# How an antibody Fv meets a DprA winged helix domain

The starting design is an antibody Fv that sits across the helices of its target, a DprA winged helix domain-containing protein from Nitrospirota, and reaches onto the neighbouring strands and loops.

Target sequence: MTRHAAAKLLAIVQERRQIQLEELLSSLPELTWNQVFSLVDELSRRDVIHVQRRGFDYELRVASLPP

Starting design: VH: EVQLVESGGGLVQPGGSLRLSCAASGFTFSRFAMNWVRQAPGKGLEWVGEIGSPSRGYTTHYAESVKGRFTISRDDSKNSLYLQMNSLKTEDTAVYYCARLNHFGPIAEKYGDYNAPWGQGTTVTVSS VL: DIVMTQTPLSLSVTPGQPASISCKSSQSLYLELFGNHLNWVLQKPGQSPQRLIYEASNRDSGVPDRFSGSGSGTDFTLKISRVEAEDVGVYYCMQLHNDPTFGQGTKLEIK

The two are predicted to dock like this:
């Protein structure tokens, strides 16, 4: 389940190129907020996604290779 | 003013059923997951379960001790949360609170809602 | 489930003196992006629980500044710099990192 949930989350971020955390939460209703927070934090720590606070929400993007 | 008011508690025999209600006011109920928490006489707090918001598909999660016997539901048009308790046991005797437990700083700041309200509780006594 | 262990389970304090309550979790509650998912809740005699501290160290609105929370990861502390009569009750730590769980509670009394 954790591997499947992480793959789905990453696929959503990749497809959207960028997505706010609030919208990501709505796209993963099968997960609790804490499960999403933990996955996002783990993927960010592994440099798979980049997370930036934008006002009152977070903006997520897939980590890209240098140009 | 944010309020949660529970009702429906009472005395019931083991094996019986009871339905609790929680009326919410003062906040946008449909935005939040809602929780039930209980407290046996003279004991600490125990989480019972949660139901997600409409945007979360009303998904439910339960503590193992109540799974299969308790059902959480909600009616957002009435700002109401419910707990259907079946196959009650004496160890289910407790004060039952509805509560908004989930808190996430930046998103809560966006909606101006840092309050994590608990209701006053309703008492369920399961005794023969 | 994440087990929350509070110490002490009972505290008797002279008014005006400090109090300290420890809470330890069986796994880390810290997320680098989102902080520590640990709240402190007070249940005064005859009342329902009320949140005092969220995200380990942030006081809720209306909570006196004599209350402070600290710690990270698995070790957390609630301190009251000068205990007053109105502070009596049972203090719980609770985690929201996973399905919520509570410490056993610490009963604070005035001696």
């Amino acid at each position: 389940m954790t591997r499947h949930a992480a793959a789905k989350l990453l696929a959503i971020v990749q497809e959207r190129r960028q997505i706010q955390l609030e919208e990501l939460l709505s796209s993963l209703p099968e997960l609790t907020w804490n499960q999403v927070f933990s996955l996002v934090d783990e993927l960010s720590r592994r440099d798979v996604i980049h997370v930036q606070r934008r006002g009152f929400d977070y903006e997520l993007r897939v980590a890209s290779l240098p140009p | 003013e944010v309020q949660l008011v529970e009702s429906g508690g009472g005395l019931v025999q083991p094996g019986g059923s009871l339905r609790l209600s929680c009326a919410a006011s003062g906040f946008t109920f449909s935005r939040f997951a809602m929780n039930w928490v209980r407290q046996a006489p003279g004991k600490g707090l125990e989480w019972v379960g949660e139901i997600g918001s409409p945007s979360r598909g009303y998904t439910t999660h339960y503590a193992e001790s109540v799974k299969g016997r308790f059902t959480i539901s909600r009616d957002d048009s009435k700002n109401s949360l419910y707990l259907q308790m079946n196959s009650l046991k004496t160890e289910d005797t407790a004060v039952y609170y509805c509560a908004r437990l989930n808190h996430f700083g930046p998103i809560a700041e966006k909606y101006g809602d840092y309050n994590a309200p608990w209701g006053q509780g309703t008492t369920v006594t399961v005794s023969s | 489930d994440i087990v929350m262990t509070q110490t002490p389970l009972s505290l008797s304090v002279t008014p005006g003196q400090p109090a300290s309550i420890s809470c330890k979790s069986s796994q880390s509650l810290y997320l680098e992006l989102f902080g520590n998912h640990l709240n402190w809740v007070l249940q005064k005699p005859g009342q329902s629980p009320q949140r005092l501290i969220y995200e380990a160290s942030n006081r809720d609105s209306g909570v006196p500044d004599r209350f402070s929370g600290s710690g990270s990861g698995t070790d957390f502390t609630l301190k009251i710099s000068r205990v007053e009569a109105e502070d009596v009750g049972v203090y719980y730590c609770m985690q929201l990192h996973n399905d919520p769980t509570f410490g056993q509670g610490t009963k604070l009394e005035i001696k």

All structures and binding outcomes here are computer predictions, not measurements. Residues are numbered sequentially along each chain.

Heavy-chain CDR-H2 lies against the target loop around P29. CDR-H3 covers a hydrophobic patch of target L21, W33, F37 and Y58, and forms salt bridges with target E22 and R53. Light-chain CDR-L1 shares that patch and follows the helix carrying target D41, while CDR-L3 touches target N34.

## The hydrophobic patch and its rim

The first design, light-chain F34Y/L96F, is predicted to impair binding. At the start, light-chain F34 nestles among target L21, F37, V40 and Y58, and the backbone of light-chain L96 hydrogen-bonds to target N34. The variant has no reliable pose. Burying a tyrosine hydroxyl may be costly, but either mutation could be responsible.

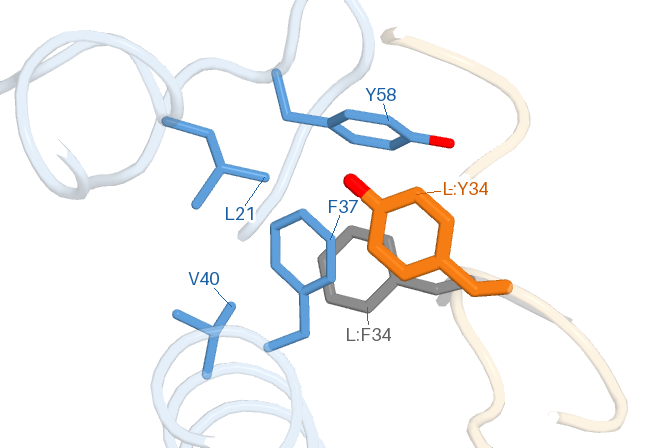
Light-chain F34Y beside target L21, F37, V40 and Y58, with the old side chain gray, the new one orange and target residues blue. Throughout, dashed lines are the polar contacts of just the one model drawn; the text counts only contacts that most of the models share.

Heavy-chain I107Y leaves predicted binding about the same. This CDR-H3 isoleucine rests against target E22. Tyrosine also reaches target L21, W33, F37 and D57, and hydrogen-bonds to D57 and the E22 backbone. However, heavy-chain F104 loses its packing against target L21, F37 and Y58, so the new ring seems to trade one set of contacts for another. The mutation is not kept.

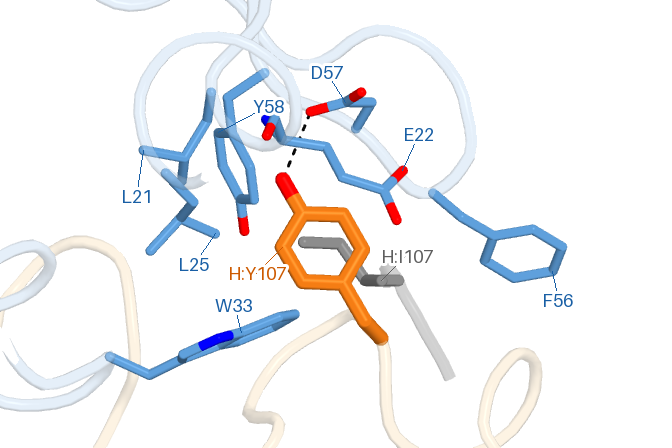
Heavy-chain I107Y with target residues including L21, E22, W33 and D57.

## The target's P29 loop and D41 helix

With heavy-chain R56M and light-chain L33N together, computed binding goes down. The CDR-H2 arginine donates hydrogen bonds to the backbone of target L25, L28 and L31, which a methionine side chain cannot do. The CDR-L1 leucine lies against target V40, D41 and V51, where the valines offer polar asparagine little. Both losses are plausible, though the variant cannot be placed with confidence.

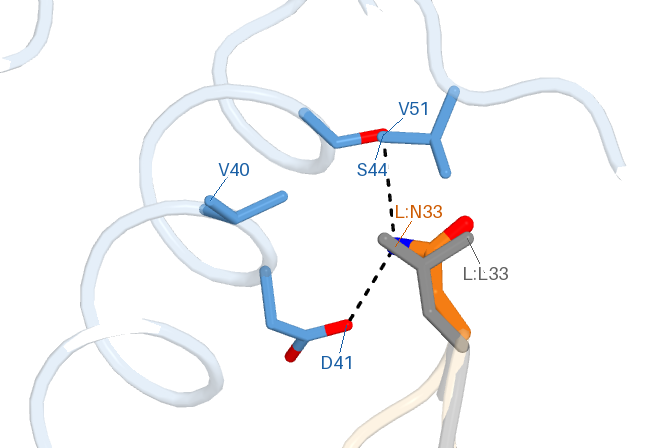
Light-chain L33N near target V40, D41, S44 and V51.

Heavy-chain R56W alone is expected to hurt. Besides its hydrogen bonds, the arginine presses against target L25, P29 and W33. No dependable structure emerges for tryptophan, but its rigid ring probably cannot reproduce the way a flexible arginine reaches backbone carbonyls.

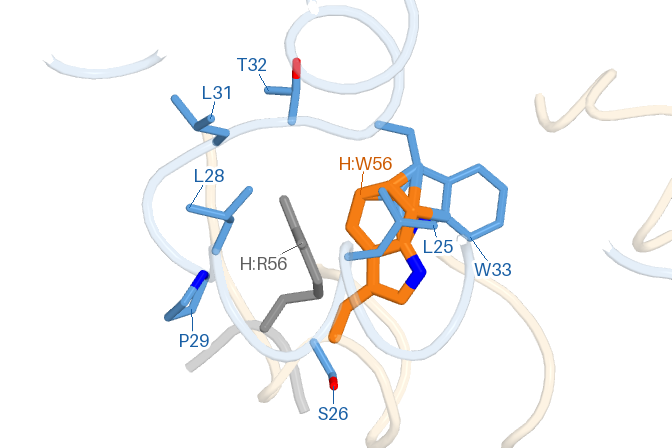
Heavy-chain R56W with target residues including L25, L28, P29, L31 and W33.

Predicted binding is reduced by light-chain E32L. This CDR-L1 glutamate hydrogen-bonds to target D41 through its own backbone, which leucine could in principle do too. The new pose is uncertain, and the contacts do not explain the loss.

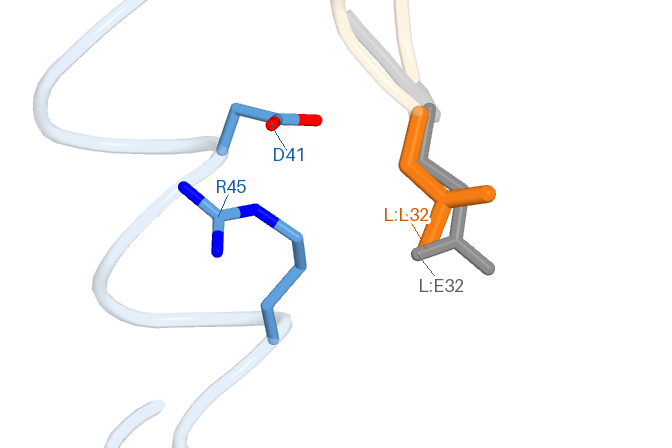
Light-chain E32L beside target D41 and R45.

Light-chain L31R/L96S makes little difference to computed binding. Light-chain L31 lies along target F37, S38 and D41, and arginine keeps that packing while adding hydrogen bonds to target S38 and the N34 backbone. Serine at light-chain 96 loses the backbone hydrogen bond to target N34, and some packing against target P29, F37 and V40 disappears elsewhere. Gains and losses may cancel, and the start remains the running best.

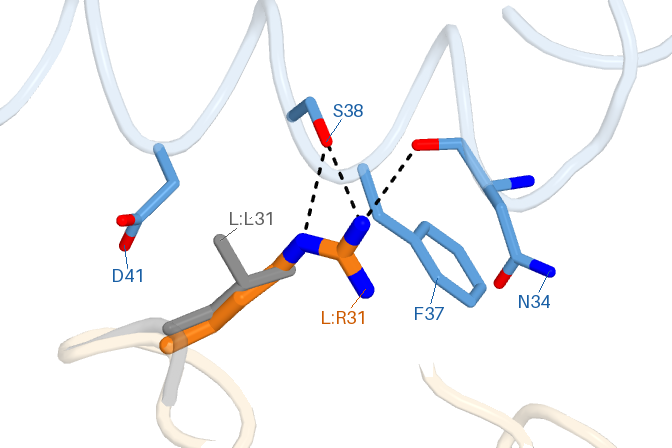
Light-chain L31R with target N34, F37, S38 and D41.

The design carrying light-chain L31H/H97N is predicted to impair binding. Histidine may fit the target helix less well than leucine, while the original light-chain H97, in CDR-L3, only grazes target N34 and S38. That suggests position 31 as the cause, but there is no trustworthy pose or single mutation to confirm it.

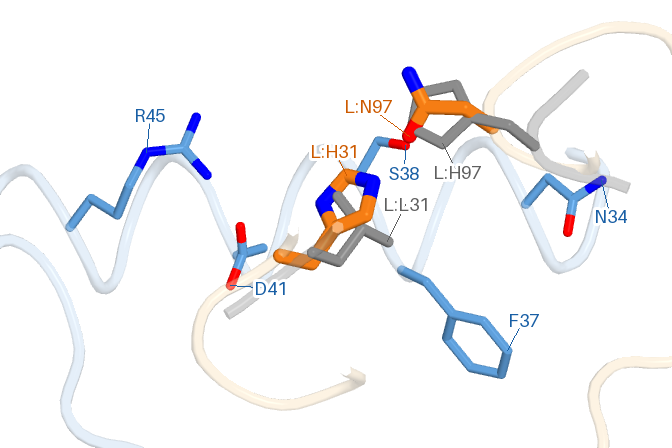
Light-chain L31H/H97N with target N34, F37, S38, D41 and R45.

## Around target F37, Y58 and R53

Predicted binding is essentially unchanged by heavy-chain F104Y, which is not carried forward. The CDR-H3 phenylalanine contacts target L21, W33, F37 and Y58, whereas tyrosine keeps only W33 and F37. Packing against target P29 also passes from heavy-chain R56 to T59. The site appears to tolerate either ring, with no benefit from the hydroxyl.

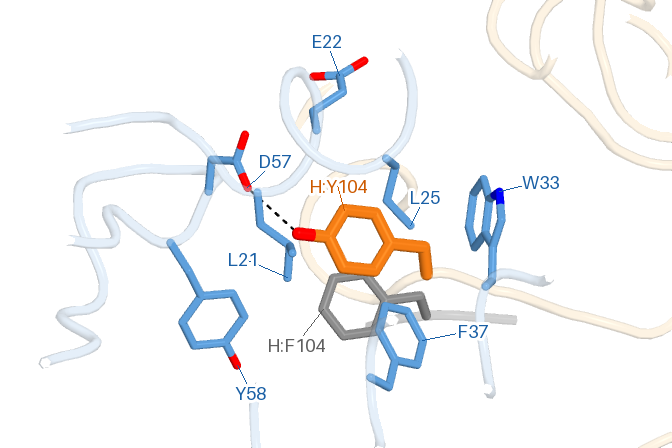
Heavy-chain F104Y among target residues including L21, W33, F37 and Y58.

Light-chain F34S sends computed binding sharply down. Serine is probably too small and polar to replace a phenyl ring against target L21, F37, V40 and Y58. Although the variant yields no reliable pose, the size of the loss from this mutation alone suggests that the ring is a hydrophobic anchor.

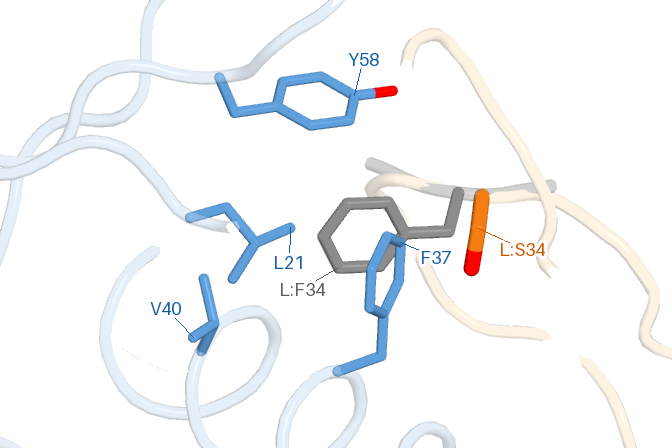
Light-chain F34S beside target L21, F37, V40 and Y58.

Combining heavy-chain P106F with light-chain H97L leaves predicted binding level. The CDR-H3 proline touches target R53, F56 and Y58. Phenylalanine gives up R53 and adds target L21, F37 and D57, but heavy-chain F104 loses target L21 and Y58, and light-chain H37 loses target F37. Neighbouring side chains again seem to compete for one surface. Light-chain position 97 stays peripheral, and neither mutation is kept.

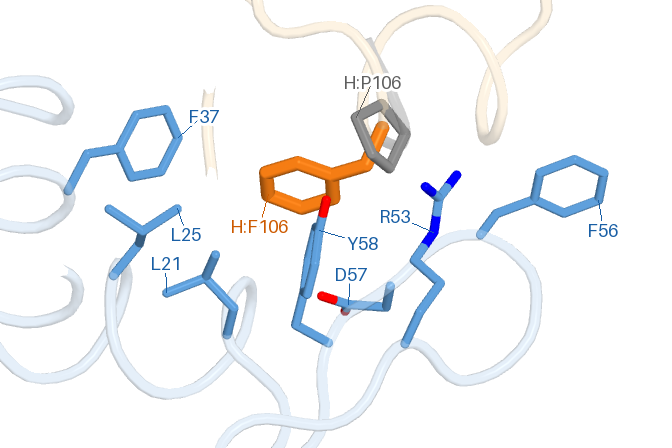
Heavy-chain P106F with target residues including L21, F37, R53, F56 and Y58.

Heavy-chain E109S is expected to hurt binding. The CDR-H3 glutamate forms a salt bridge with target R53 and leans on target F56. A short, neutral serine cannot supply that charge pair, which is the likely cost, though the variant's placement is unsure.

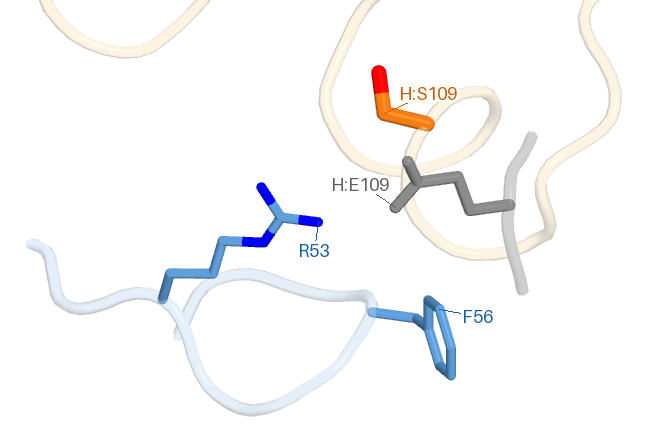
Heavy-chain E109S, laid onto the earlier design's pose, with target R53 and F56.

## CDR-H2 and CDR-L1

Computed binding goes down when heavy-chain R56K is paired with light-chain L31G. Lysine keeps the positive charge, but its single amino group may not span the backbone of target L25, L28 and L31 as arginine does. Glycine removes the side chain that lies along target F37, S38 and D41. The pose is uncertain, and either mutation could carry the cost.

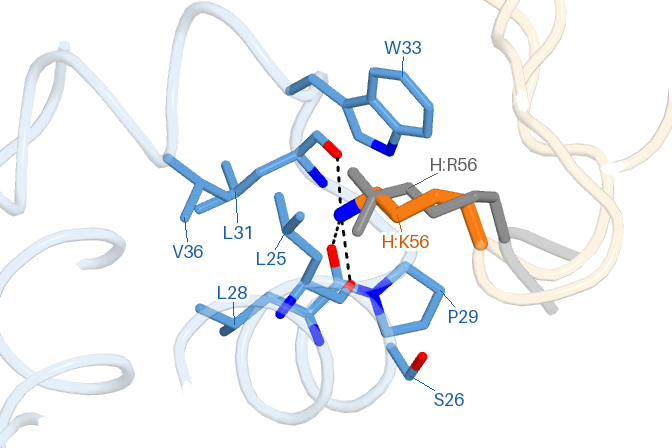
Heavy-chain R56K with target residues including L25, L28, P29, L31 and W33.

Heavy-chain G57R with light-chain H37F is predicted to improve binding, and this design becomes the running best. In CDR-H2, arginine settles against target P29, which glycine hardly reaches. In CDR-L1, phenylalanine keeps the histidine's contact with target F37 and offers it a less polar ring. Either change could account for the gain, since neither is tested alone.

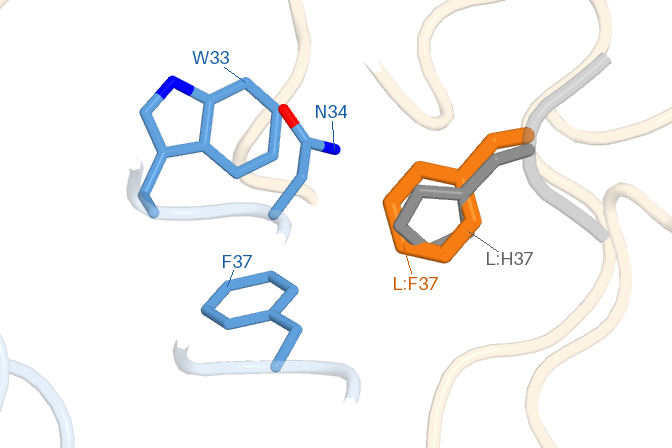
Light-chain H37F with target W33, N34 and F37.

Predicted binding is greatly reduced by light-chain L33F, which is dropped. In the running best, the leucine fits against target V40, D41, S44 and V51, and its backbone hydrogen-bonds to D41. Phenylalanine keeps only V51 of these, shifting its packing and backbone hydrogen bond to target Y58. Next door, light-chain E32 loses target R45 and sits close to the like charge of target D41. The larger ring appears to push CDR-L1 out of its fit on the helix.

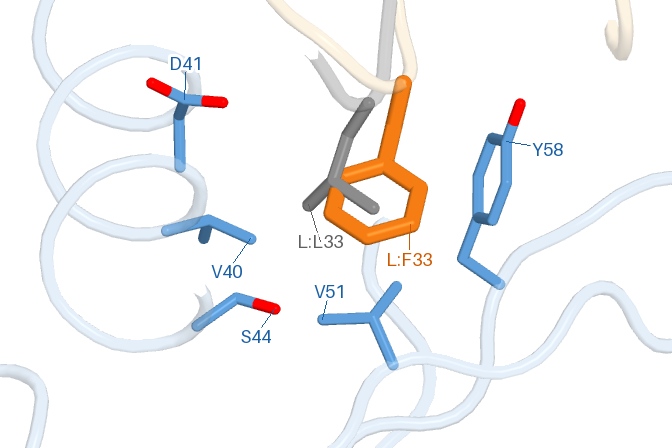
Light-chain L33F with target V40, D41, S44, V51 and Y58.

## Around target W33

Heavy-chain G52D is expected to help, and it joins the running best. This CDR-H2 glycine has no consistent contact with the target, whereas aspartate hydrogen-bonds to target W33, whose indole NH is a natural partner for a carboxylate. CDR-H3 adjusts too: heavy-chain P106 takes over target F37 from heavy-chain F104, heavy-chain I107 reaches target D57, and heavy-chain K110 hydrogen-bonds to target Q20. The new bond to the tryptophan is the most direct explanation.

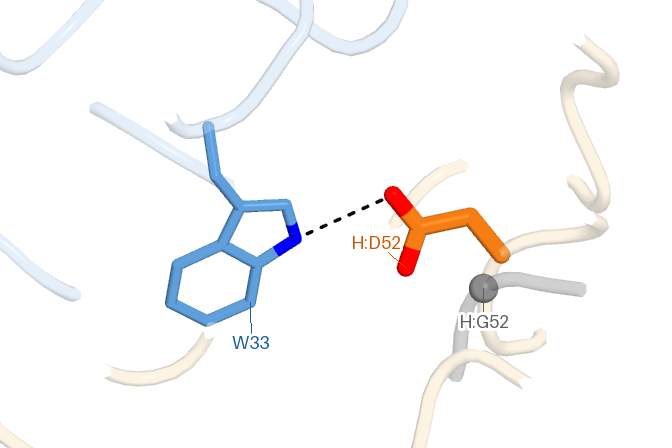
Heavy-chain G52D beside target W33.

With heavy-chain S53I, predicted binding is about unchanged. The CDR-H2 serine makes no lasting target contact, and isoleucine only brushes target W33, apparently too lightly to matter. The running best stays as it is.

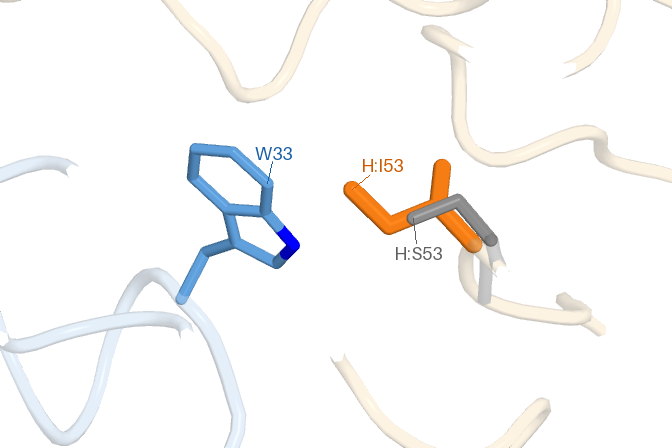
Heavy-chain S53I beside target W33.

With heavy-chain S53I/G105R, computed binding goes up, and both mutations are kept. The isoleucine again only brushes target W33, and neither glycine nor arginine at CDR-H3 position 105 holds a target contact. Elsewhere, heavy-chain S55 gains a hydrogen bond to target S26 and heavy-chain F104 regains target L21 and F37, while the contacts that heavy-chain P106, I107 and K110 picked up with G52D are lost. Since S53I alone changes little, G105R appears to be needed, whether by itself or with the isoleucine. It may influence loop shape, but direct contacts do not explain the gain.

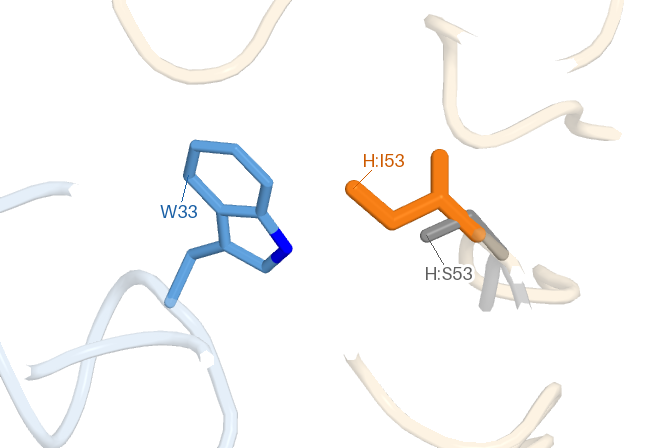
Heavy-chain S53I, from the S53I/G105R design, beside target W33.

## What the target wants from a binder

The best design carries heavy-chain G52D/S53I/G57R/G105R and light-chain H37F. Its predicted binding is far better than the start's, and its interface is modelled with confidence.

Final design: VH: EVQLVESGGGLVQPGGSLRLSCAASGFTFSRFAMNWVRQAPGKGLEWVGEIDIPSRRYTTHYAESVKGRFTISRDDSKNSLYLQMNSLKTEDTAVYYCARLNHFRPIAEKYGDYNAPWGQGTTVTVSS VL: DIVMTQTPLSLSVTPGQPASISCKSSQSLYLELFGNFLNWVLQKPGQSPQRLIYEASNRDSGVPDRFSGSGSGTDFTLKISRVEAEDVGVYYCMQLHNDPTFGQGTKLEIK

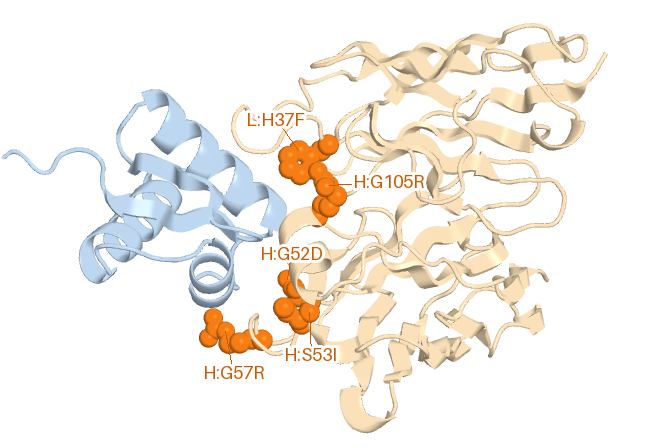
The whole final complex, with the target pale blue, the binder pale orange and the side chains that differ from the start as orange spheres.

The predictions favor well-fitted hydrophobic side chains over the target surface formed by L21, W33, F37, V40, V51 and Y58. Light-chain F34 and L33 are the most sensitive positions tested: serine at the first and phenylalanine at the second bring the largest predicted losses. Heavy-chain 104 accepts phenylalanine or tyrosine, while extra rings at heavy-chain 106 or 107 seem only to compete with it.

Around this patch, the predictions favor specific polar partners: arginine at heavy-chain 56 for the backbone around target P29, aspartate at heavy-chain 52 for target W33, and glutamate at heavy-chain 109 for target R53. Heavy-chain K110 and Y111 engage target E22, though neither is varied. Glutamate is preferred to leucine at light-chain 32. Leucine or arginine appears workable at light-chain 31, whereas the double mutants with histidine or glycine there fare worse.

The predictions also favor heavy-chain R57 with light-chain F37, and heavy-chain I53 with R105, each supported as a pair. They argue against shrinking the aromatic anchor, crowding CDR-L1 against the target's D41 helix, and replacing the side chains that pair with the target's loop backbone or R53.